The starting design is an 89-residue minibinder that lays its first helix across a mostly helical face of the target, a PD-(D/E)XK nuclease family protein from Bacillota. Every verdict on binding here comes from a prediction, and the structures too are computed, not measured.

Target sequence: MDINKMKALPYDELRALYRNFLHSQNISKATINTAYVDTFYLWRKGSKELFWNAVTATDFENEAKNALIKTLSENSTGNVSSLVNGYLSHLRRFRLFLASDGTAEPSVLN

Starting design: SADEDLLFSLNFVYKMARANARTPKSKRALRKLKEAFPALSSDDAASDDAIEEYREALKNPKNREILREAAEVFGVKESVYLEAVRAAQ

Backbone model:
Amino acid sequence: MDINKMKALPYDELRALYRNFLHSQNISKATINTAYVDTFYLWRKGSKELFWNAVTATDFENEAKNALIKTLSENSTGNVSSLVNGYLSHLRRFRLFLASDGTAEPSVLN
Amino acid sequence: SADEDLLFSLNFVYKMARANARTPKSKRALRKLKEAFPALSSDDAASDDAIEEYREALKNPKNREILREAAEVFGVKESVYLEAVRAAQ
């Protein structure tokens, strides 16, 4: 499925496809449940546009990190810096999902 | 959905508590949070069964106060707490 068709999916359909992908990977049930929640944080607490801009950014590591810091800071007055790398790692895995669907090469997304 | 709002809000408070519980006071707040919402630390924290447990727990005003105190202690905005309570109704 190409990236434009993927971006057009309703939230619930996209999450179902991603959950199926996670189950196809050799990862623990605990990791799948954490990934399923944390991957879509930017969408739920930010916007659909923010999520897609972050995961498809050419400079993913910096742009996604900045989006995460901004969104986490809008929901907290406390220290969010220790959470950012965990959320970023979940977004990095989502990019592997996009690459596995043939929408982009892994090297372009990494 | 109300289920997702509940899950995301509770999960955020829990992650902030795990990351920042360093003093005796904050460690007690984390411990009370885990006791009130035991599924948050389980392998199935995002399951439908877990979400129903959170919803049921939030019917109890003692558990709502535990969540509110955890949000305050760990610097989570009150709007996140209110979203969880509203989503549980």

At the beginning of that helix, the binder's Glu4 and Asp5 form salt bridges with the target's Arg44, and Glu4 also pairs with the target's Arg15. In the middle, the binder's Leu7, Phe8, Phe12 and Met16 cover a largely hydrophobic stretch of the target that includes Val37, Phe40, Tyr41, Leu72, Val80 and Leu83. The binder's Asn11 and Lys15 both engage the target's Asp38, and its Asn20 reaches the backbone of the target's Asn79.

Two binder loops flank the helix. The one carrying Asp43 and Asp44 meets the target's Lys29, Ala30 and Asn33, while the one carrying Gly75 and Lys77 hydrogen-bonds along the target from Glu74 to Gly78. The binder's Glu83 adds a salt bridge to the target's Lys45. Each round makes one swap in the running best, which at first is this design.

Round 1 tries D43Q, and predicted binding is essentially unchanged. Like the aspartate it replaces, the binder's Gln43 rests against the target's Ala30 and hydrogen-bonds to its Asn33 through the binder's backbone. A backbone bond needs no particular side chain, which probably explains why the negative charge can go without cost. The running best keeps Asp43.

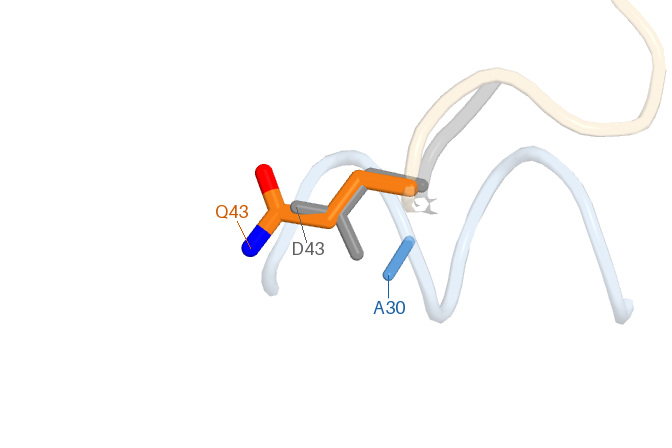
D43Q beside the target's Ala30, with the old side chain in gray, the new one in orange and target residues in blue. In every panel, a dashed line is a polar contact in that particular model; a bond that most other predictions lack is treated as absent in the text.

In round 2, S1M ranks about level with the running best. The binder's Ser1 only grazes the target's Arg44, whereas methionine lies against it and adds a hydrogen bond from its own backbone. Chain ends tend to be mobile, so contacts made there may be worth little. The swap is not kept.

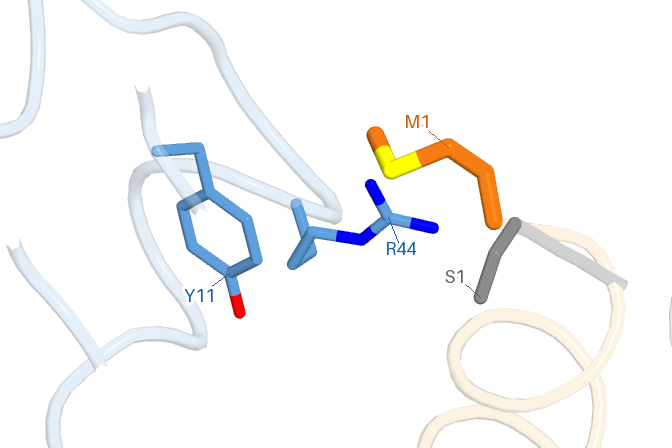
S1M with the target's Tyr11 and Arg44.

N11F, in round 3, has no clear predicted effect. The binder's Asn11, in the first helix, touches the target's Val37 and hydrogen-bonds to its Asp38. Phenylalanine keeps the Val37 contact but cannot make the bond. Elsewhere, the binder's Glu4 settles against the target's Arg44, and its Phe12 against the target's Leu83. The added packing may offset the lost polar contact, and Asn11 stays.

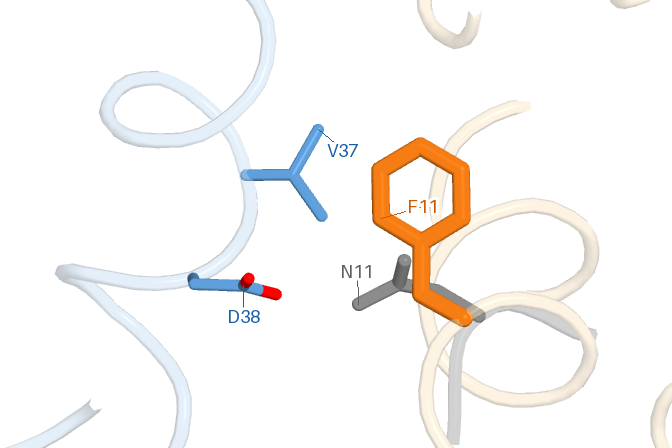
N11F with the target's Val37 and Asp38.

Round 4 makes the conservative swap K77R, and the modelled interaction is about as strong as before. Both versions of this binder loop residue hydrogen-bond to the backbone of the target's Glu74 and pair main chain to main chain with its Asn75. Arginine merely shifts its packing from the target's Glu74 and Asn75 to Asn75 and Ser76. Either long, basic side chain appears to serve, and Lys77 remains.

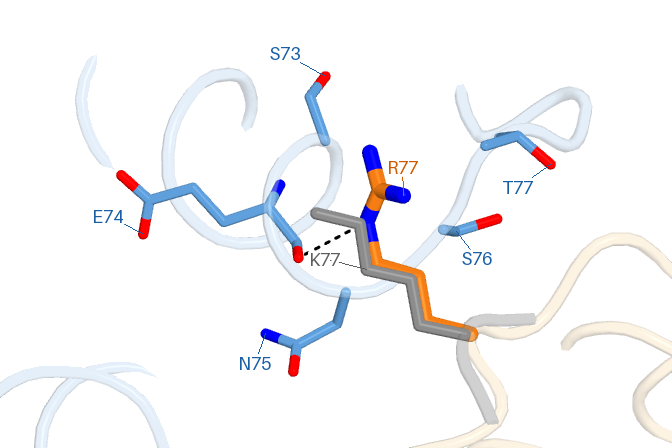
K77R along the target's Ser73, Glu74, Asn75, Ser76 and Thr77.

With S1W in round 5, the design is no more or less likely to bind, by the model. Despite its size, tryptophan brushes the target's Arg44 as lightly as serine does, and the only addition is a contact between the binder's Lys77 and the target's Ser76. Together with S1M, this suggests that the binder's first residue has little influence. The starting design is still the running best.

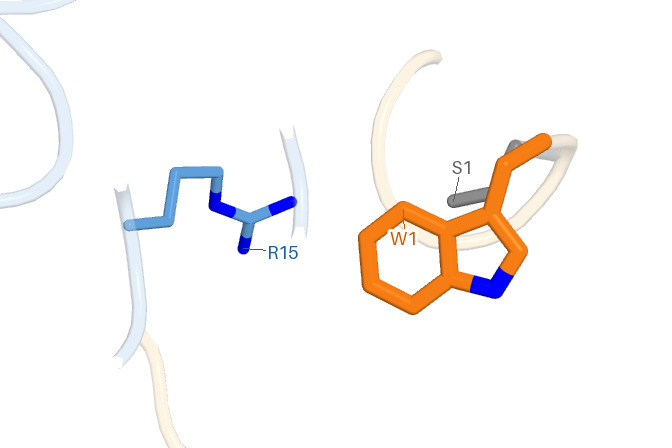
S1W near the target's Arg15.

Round 6 reverses a charge with K15E, and the predicted effect is positive. The binder's Lys15, in the first helix, lies against the target's Asp38 and Tyr87 and forms a salt bridge with Asp38. Glutamate gives up those contacts and puts a negative charge near that same aspartate, which would normally be unfavorable. Meanwhile the binder's Phe12 gains the target's Leu83, and the binder's Asp43 moves from the target's Ala30 to its Lys29.

The contacts at the swapped position do not explain the gain. Removing the lysine may let the helix seat better, but that is only an inference. K15E is carried forward.

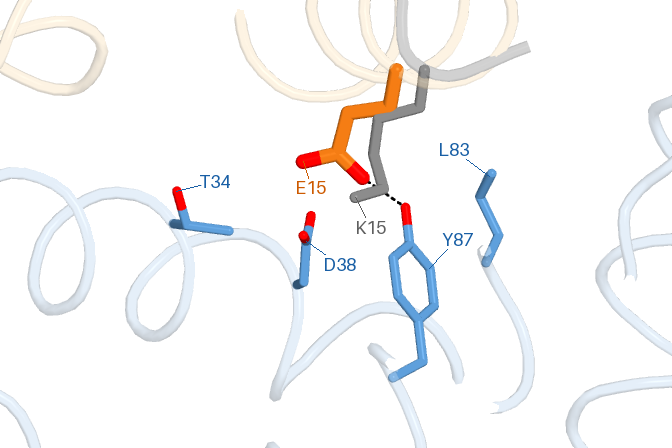
K15E among the target's Thr34, Asp38, Leu83 and Tyr87.

D5M follows in round 7 and reduces predicted binding. The binder's Asp5 forms a salt bridge with the target's Arg44, which the uncharged methionine hardly reaches. One helical turn along, the binder's Phe8 also loses touch with the target's Phe40. The charge pair seems to hold this end of the helix in place, so the running best retains Asp5.

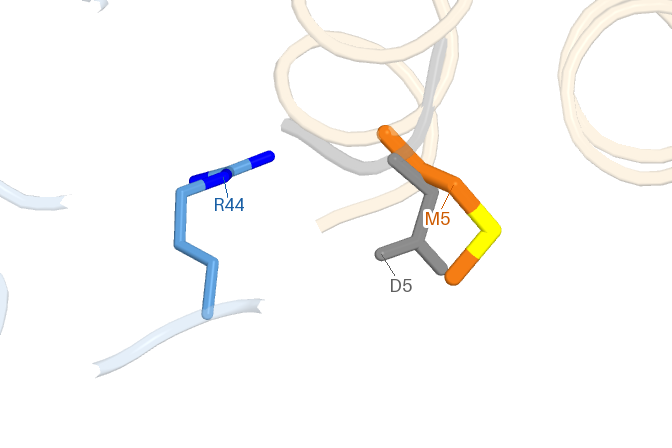
D5M opposite the target's Arg44.

In round 8, D5R makes the modelled interaction much weaker. The binder's Arg5 finds no lasting contact with the target, and its Phe8 again comes away from the target's Phe40. Methionine only removes the attraction to the target's Arg44, while arginine brings a like charge to the area, which plausibly accounts for the larger loss. Asp5 is kept.

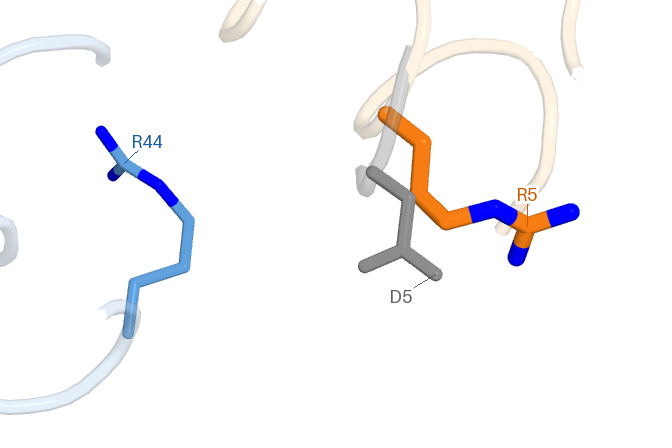
D5R opposite the target's Arg44.

Round 9 introduces A19P, which ranks lower than the running best. The binder's Ala19, late in the first helix, sits at the margin of the target's Ser82 and Leu83, and proline grazes only Ser82. The binder's Asn20 gains a hydrogen bond to that serine, but its Phe12 loses the target's Ser76 and its Met16 loses the target's Gly78 and Val80. Proline lacks the amide hydrogen that a helix relies on, so a local distortion could be displacing these neighbors. The swap is dropped.

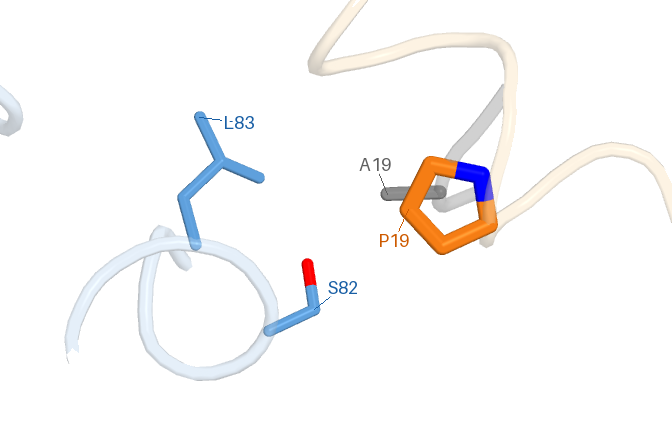
A19P next to the target's Ser82 and Leu83.

For A19G in round 10, the predicted effect is negative. Glycine, too, skims the target's Ser82 and no longer reaches its Leu83. The binder's Glu4 gains a salt bridge to the target's Arg44 and its Glu15 touches the target's Leu83, while its Phe8 loses the target's Phe40. Glycine and proline are both poor helix formers, so alanine probably matters more for supporting the helix than for its faint contacts. Ala19 stays.

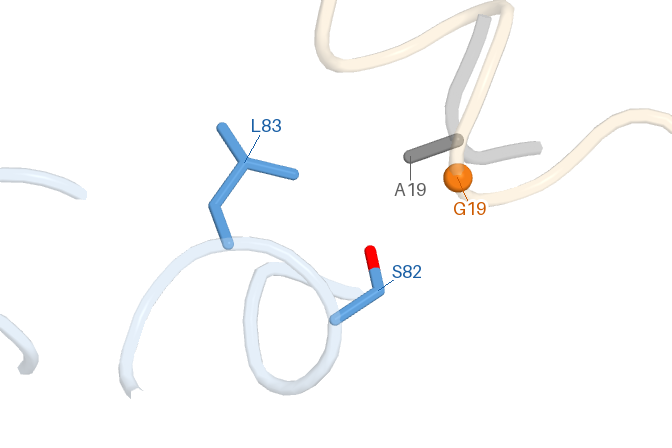
A19G next to the target's Ser82 and Leu83.

Round 11 tests L30Y, and predicted binding improves. The position lies in the binder's second helix, where neither leucine nor tyrosine makes a sustained contact with the target. The interface contacts therefore offer no explanation, though an effect on the binder's own fold is possible. Tyr30 joins Glu15 in the running best.

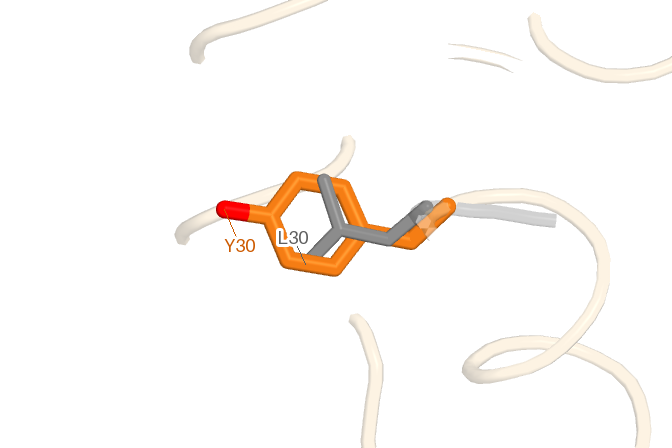
L30Y, with no target residue close enough to be drawn.

With A45F in round 12, the design is more likely to bind, by the model. The binder's Ala45, in the loop just after Asp43 and Asp44, scarcely meets the target's Asn33. Phenylalanine extends across the target's Asn33, Thr34 and Val37. The binder's Asn11 gives up its own contact with Val37, and its Glu4 loses a hydrogen bond to the target's Tyr11. Covering this patch of target helix with a nonpolar ring apparently outweighs those losses, and Phe45 is carried forward.

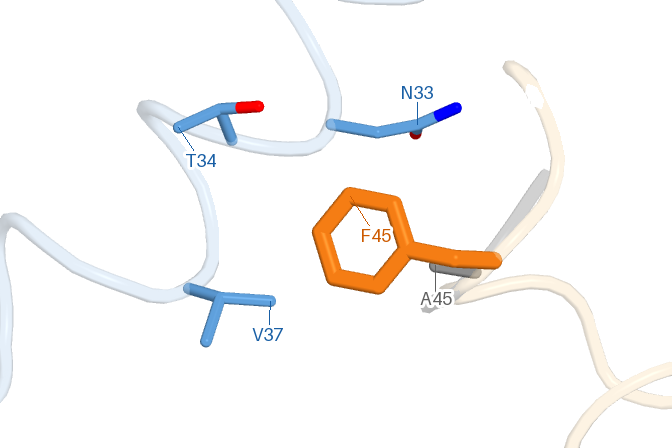
A45F over the target's Asn33, Thr34 and Val37.

The modelled interaction gets weaker with F12V in round 13. From the center of the first helix, the binder's Phe12 spans the target's Tyr41, Leu72, Ser76 and Leu83. Valine is left with only glancing contact with the two leucines. The binder's Glu4 recovers its bond to the target's Tyr11 and its Met16 touches the target's Asn79, without making up the difference. Valine is likely too short to fill this space, and its branched shape also suits a helix less well. Phe12 is retained.

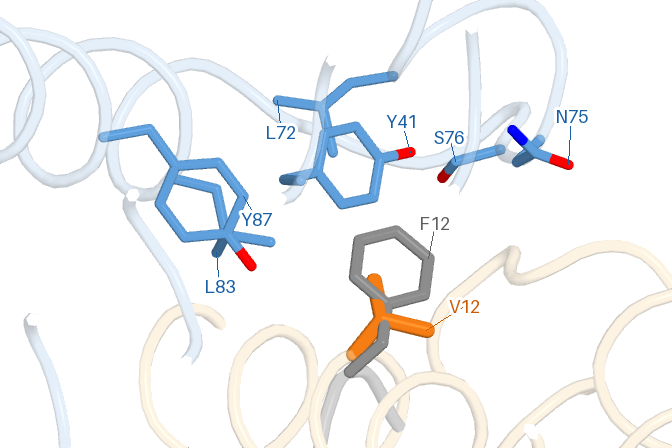
F12V among the target's Tyr41, Leu72, Asn75, Ser76, Leu83 and Tyr87.

Round 14 brings F8L, and the design ranks lower. In the running best, the binder's Phe8 lies against the target's Arg15, Val37 and Arg44, and of these leucine keeps only Arg44. The binder's Met16 picks up the target's Asn79, but its Asn11 loses the bond to the target's Asp38 and its Phe12 leaves the target's Tyr41. The broad ring seems to position the surrounding helix in a way that leucine, though hydrophobic, does not. Phe8 remains.

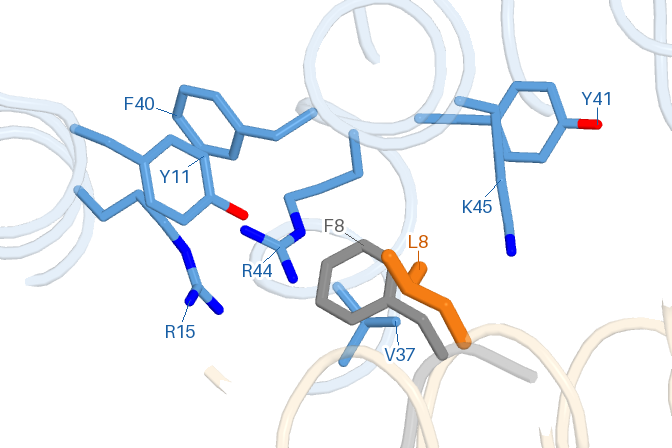
F8L surrounded by the target's Tyr11, Arg15, Val37, Phe40, Tyr41, Arg44 and Lys45.

In round 15, F45Y sharply reduces predicted binding. Where the binder's Phe45 covers the target's Asn33, Thr34 and Val37, tyrosine touches only Thr34. The first helix is affected as well: Asn11 loses its hydrogen bond to the target's Asp38, Glu15 loses one it has by now formed with the target's Tyr87, and Phe12 parts from the target's Tyr41. In return, the binder's Phe8 gains Tyr41 and its Met16 gains the target's Asn79.

The two side chains differ only by a hydroxyl. A reasonable reading is that the site has room for the ring but cannot accommodate a polar tip, so the ring shifts and disturbs its neighbors. The running best keeps Phe45.

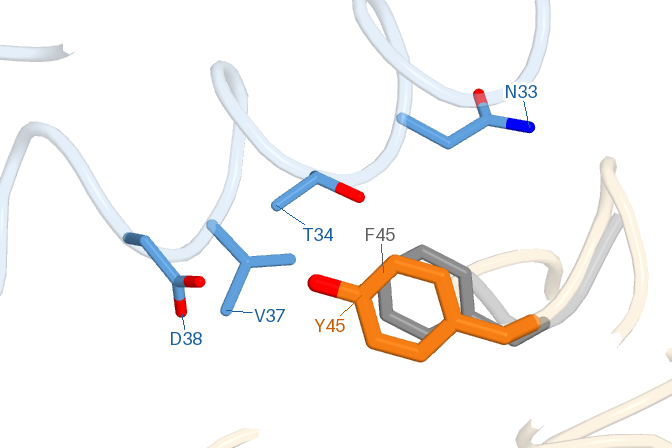
F45Y with the target's Asn33, Thr34, Val37 and Asp38.

G75E, in round 16, leaves the ranking about where it was. The binder's Gly75 pairs its backbone with that of the target's Thr77 and Gly78. Glutamate preserves the pairing, rests on Gly78, and trades a further backbone bond to Thr77 for one to the target's Ser76. The binder's Glu4 and Glu15 gain contact with the target's Tyr11 and Tyr87 respectively, while its Phe12 loses the target's Tyr41. This loop position seems to work mainly through its main chain, and the swap is not adopted.

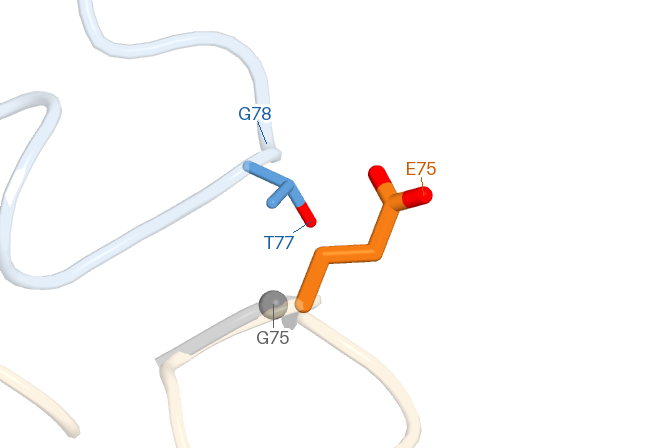
G75E beside the target's Thr77 and Gly78.

Round 17 tries N20Y, and the modelled interaction gets stronger. At the far end of the first helix, the binder's Asn20 hydrogen-bonds only to the backbone of the target's Asn79. Tyrosine bonds to the backbone of the target's Asn79, Ser81 and Ser82 and to the Ser82 side chain, and also packs against Asn79 and Ser82. Here a target loop runs into a helix and presents polar groups, which probably suits a long ring tipped with a hydroxyl.

Around it, the binder's Glu4 bonds to the target's Tyr11, its Glu15 leans on the target's Tyr87, and its Lys77 reaches the target's Ser76. The binder's Phe12 and Met16 let go of the target's Ser76 and Gly78 respectively, and its Gly75 loses a bond to the target's Thr77. Tyr20 becomes part of the running best.

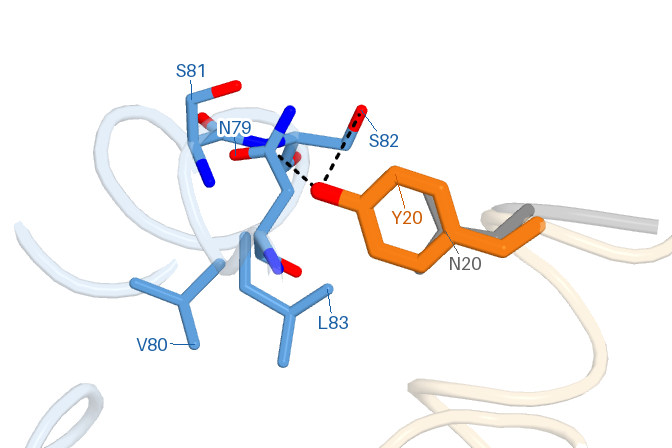
N20Y with the target's Asn79, Val80, Ser81, Ser82 and Leu83.

Round 18 repeats N11F on the updated design, and the predicted effect is negative. The binder's Phe11 again forfeits the hydrogen bond to the target's Asp38, and now lies against the target's Thr34 and Val37. The binder's Glu4 loses its bond to the target's Tyr11 and its packing on Arg44, and comes near the like-charged Asp12 of the target. The salt bridge from the binder's Asp5 to the target's Arg44 also breaks.

The same swap is neutral in round 3, before the binder's Phe45 occupies Thr34 and Val37. Competition between the rings could explain the difference, although other swaps have also been adopted in between and none is isolated as the cause. Asn11 stays.

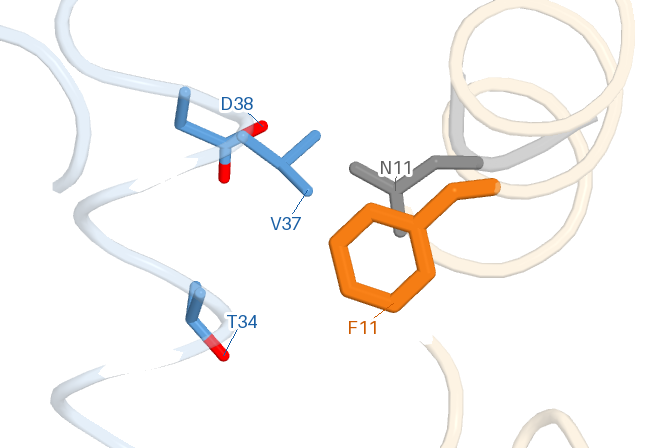
N11F on the updated design, with the target's Thr34, Val37 and Asp38.

The overall best is the design from round 17, carrying K15E, N20Y, L30Y and A45F. It ranks far higher than the start, and its interface is predicted with confidence, though whether it really binds is unknown.

Final design: SADEDLLFSLNFVYEMARAYARTPKSKRAYRKLKEAFPALSSDDFASDDAIEEYREALKNPKNREILREAAEVFGVKESVYLEAVRAAQ

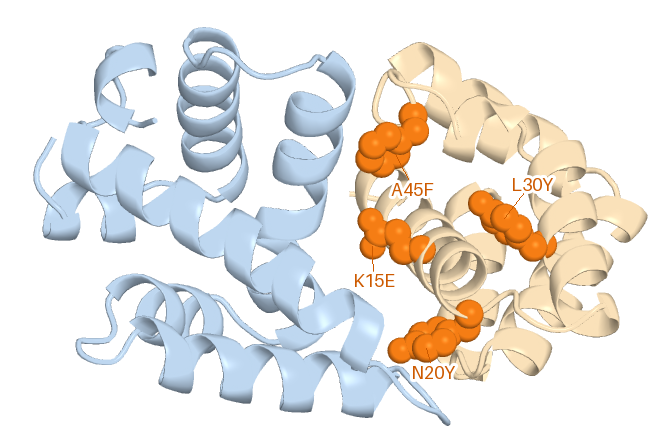
The whole final complex, with the target in pale blue, the binder in pale orange and the side chains that differ from the start as orange spheres.

Against this target, the predictions favor a well-formed helix with large aromatic side chains at its center. The binder's Phe8 covers the target's Val37, Phe40, Tyr41 and Arg44, and its Phe12 covers the target's Leu72, Asn75 and Leu83, with the binder's Leu7 and Met16 packing alongside. At one end, the helix needs an acid at position 5 facing the target's Arg44. At the other, it benefits from Tyr20 meeting the polar groups from the target's Asn79 to Ser82. A nonpolar ring at loop position 45 extends the interface over the target's Asn33, Thr34 and Val37, and in that setting the binder's small, polar Asn11 is preferred beside the target's Asp38.

The predictions also favor the binder's Glu15 and Tyr30, for reasons the contacts leave unclear, while binder positions 1, 43, 75 and 77 tolerate the swaps tried without gaining from them. They argue against shrinking Phe8 or Phe12, putting proline or glycine at position 19, and adding a ring at position 11 once Phe45 is present. Losing the acid at position 5 is also costly, and the largest predicted penalties come from a positive charge there or a hydroxyl on the ring at position 45.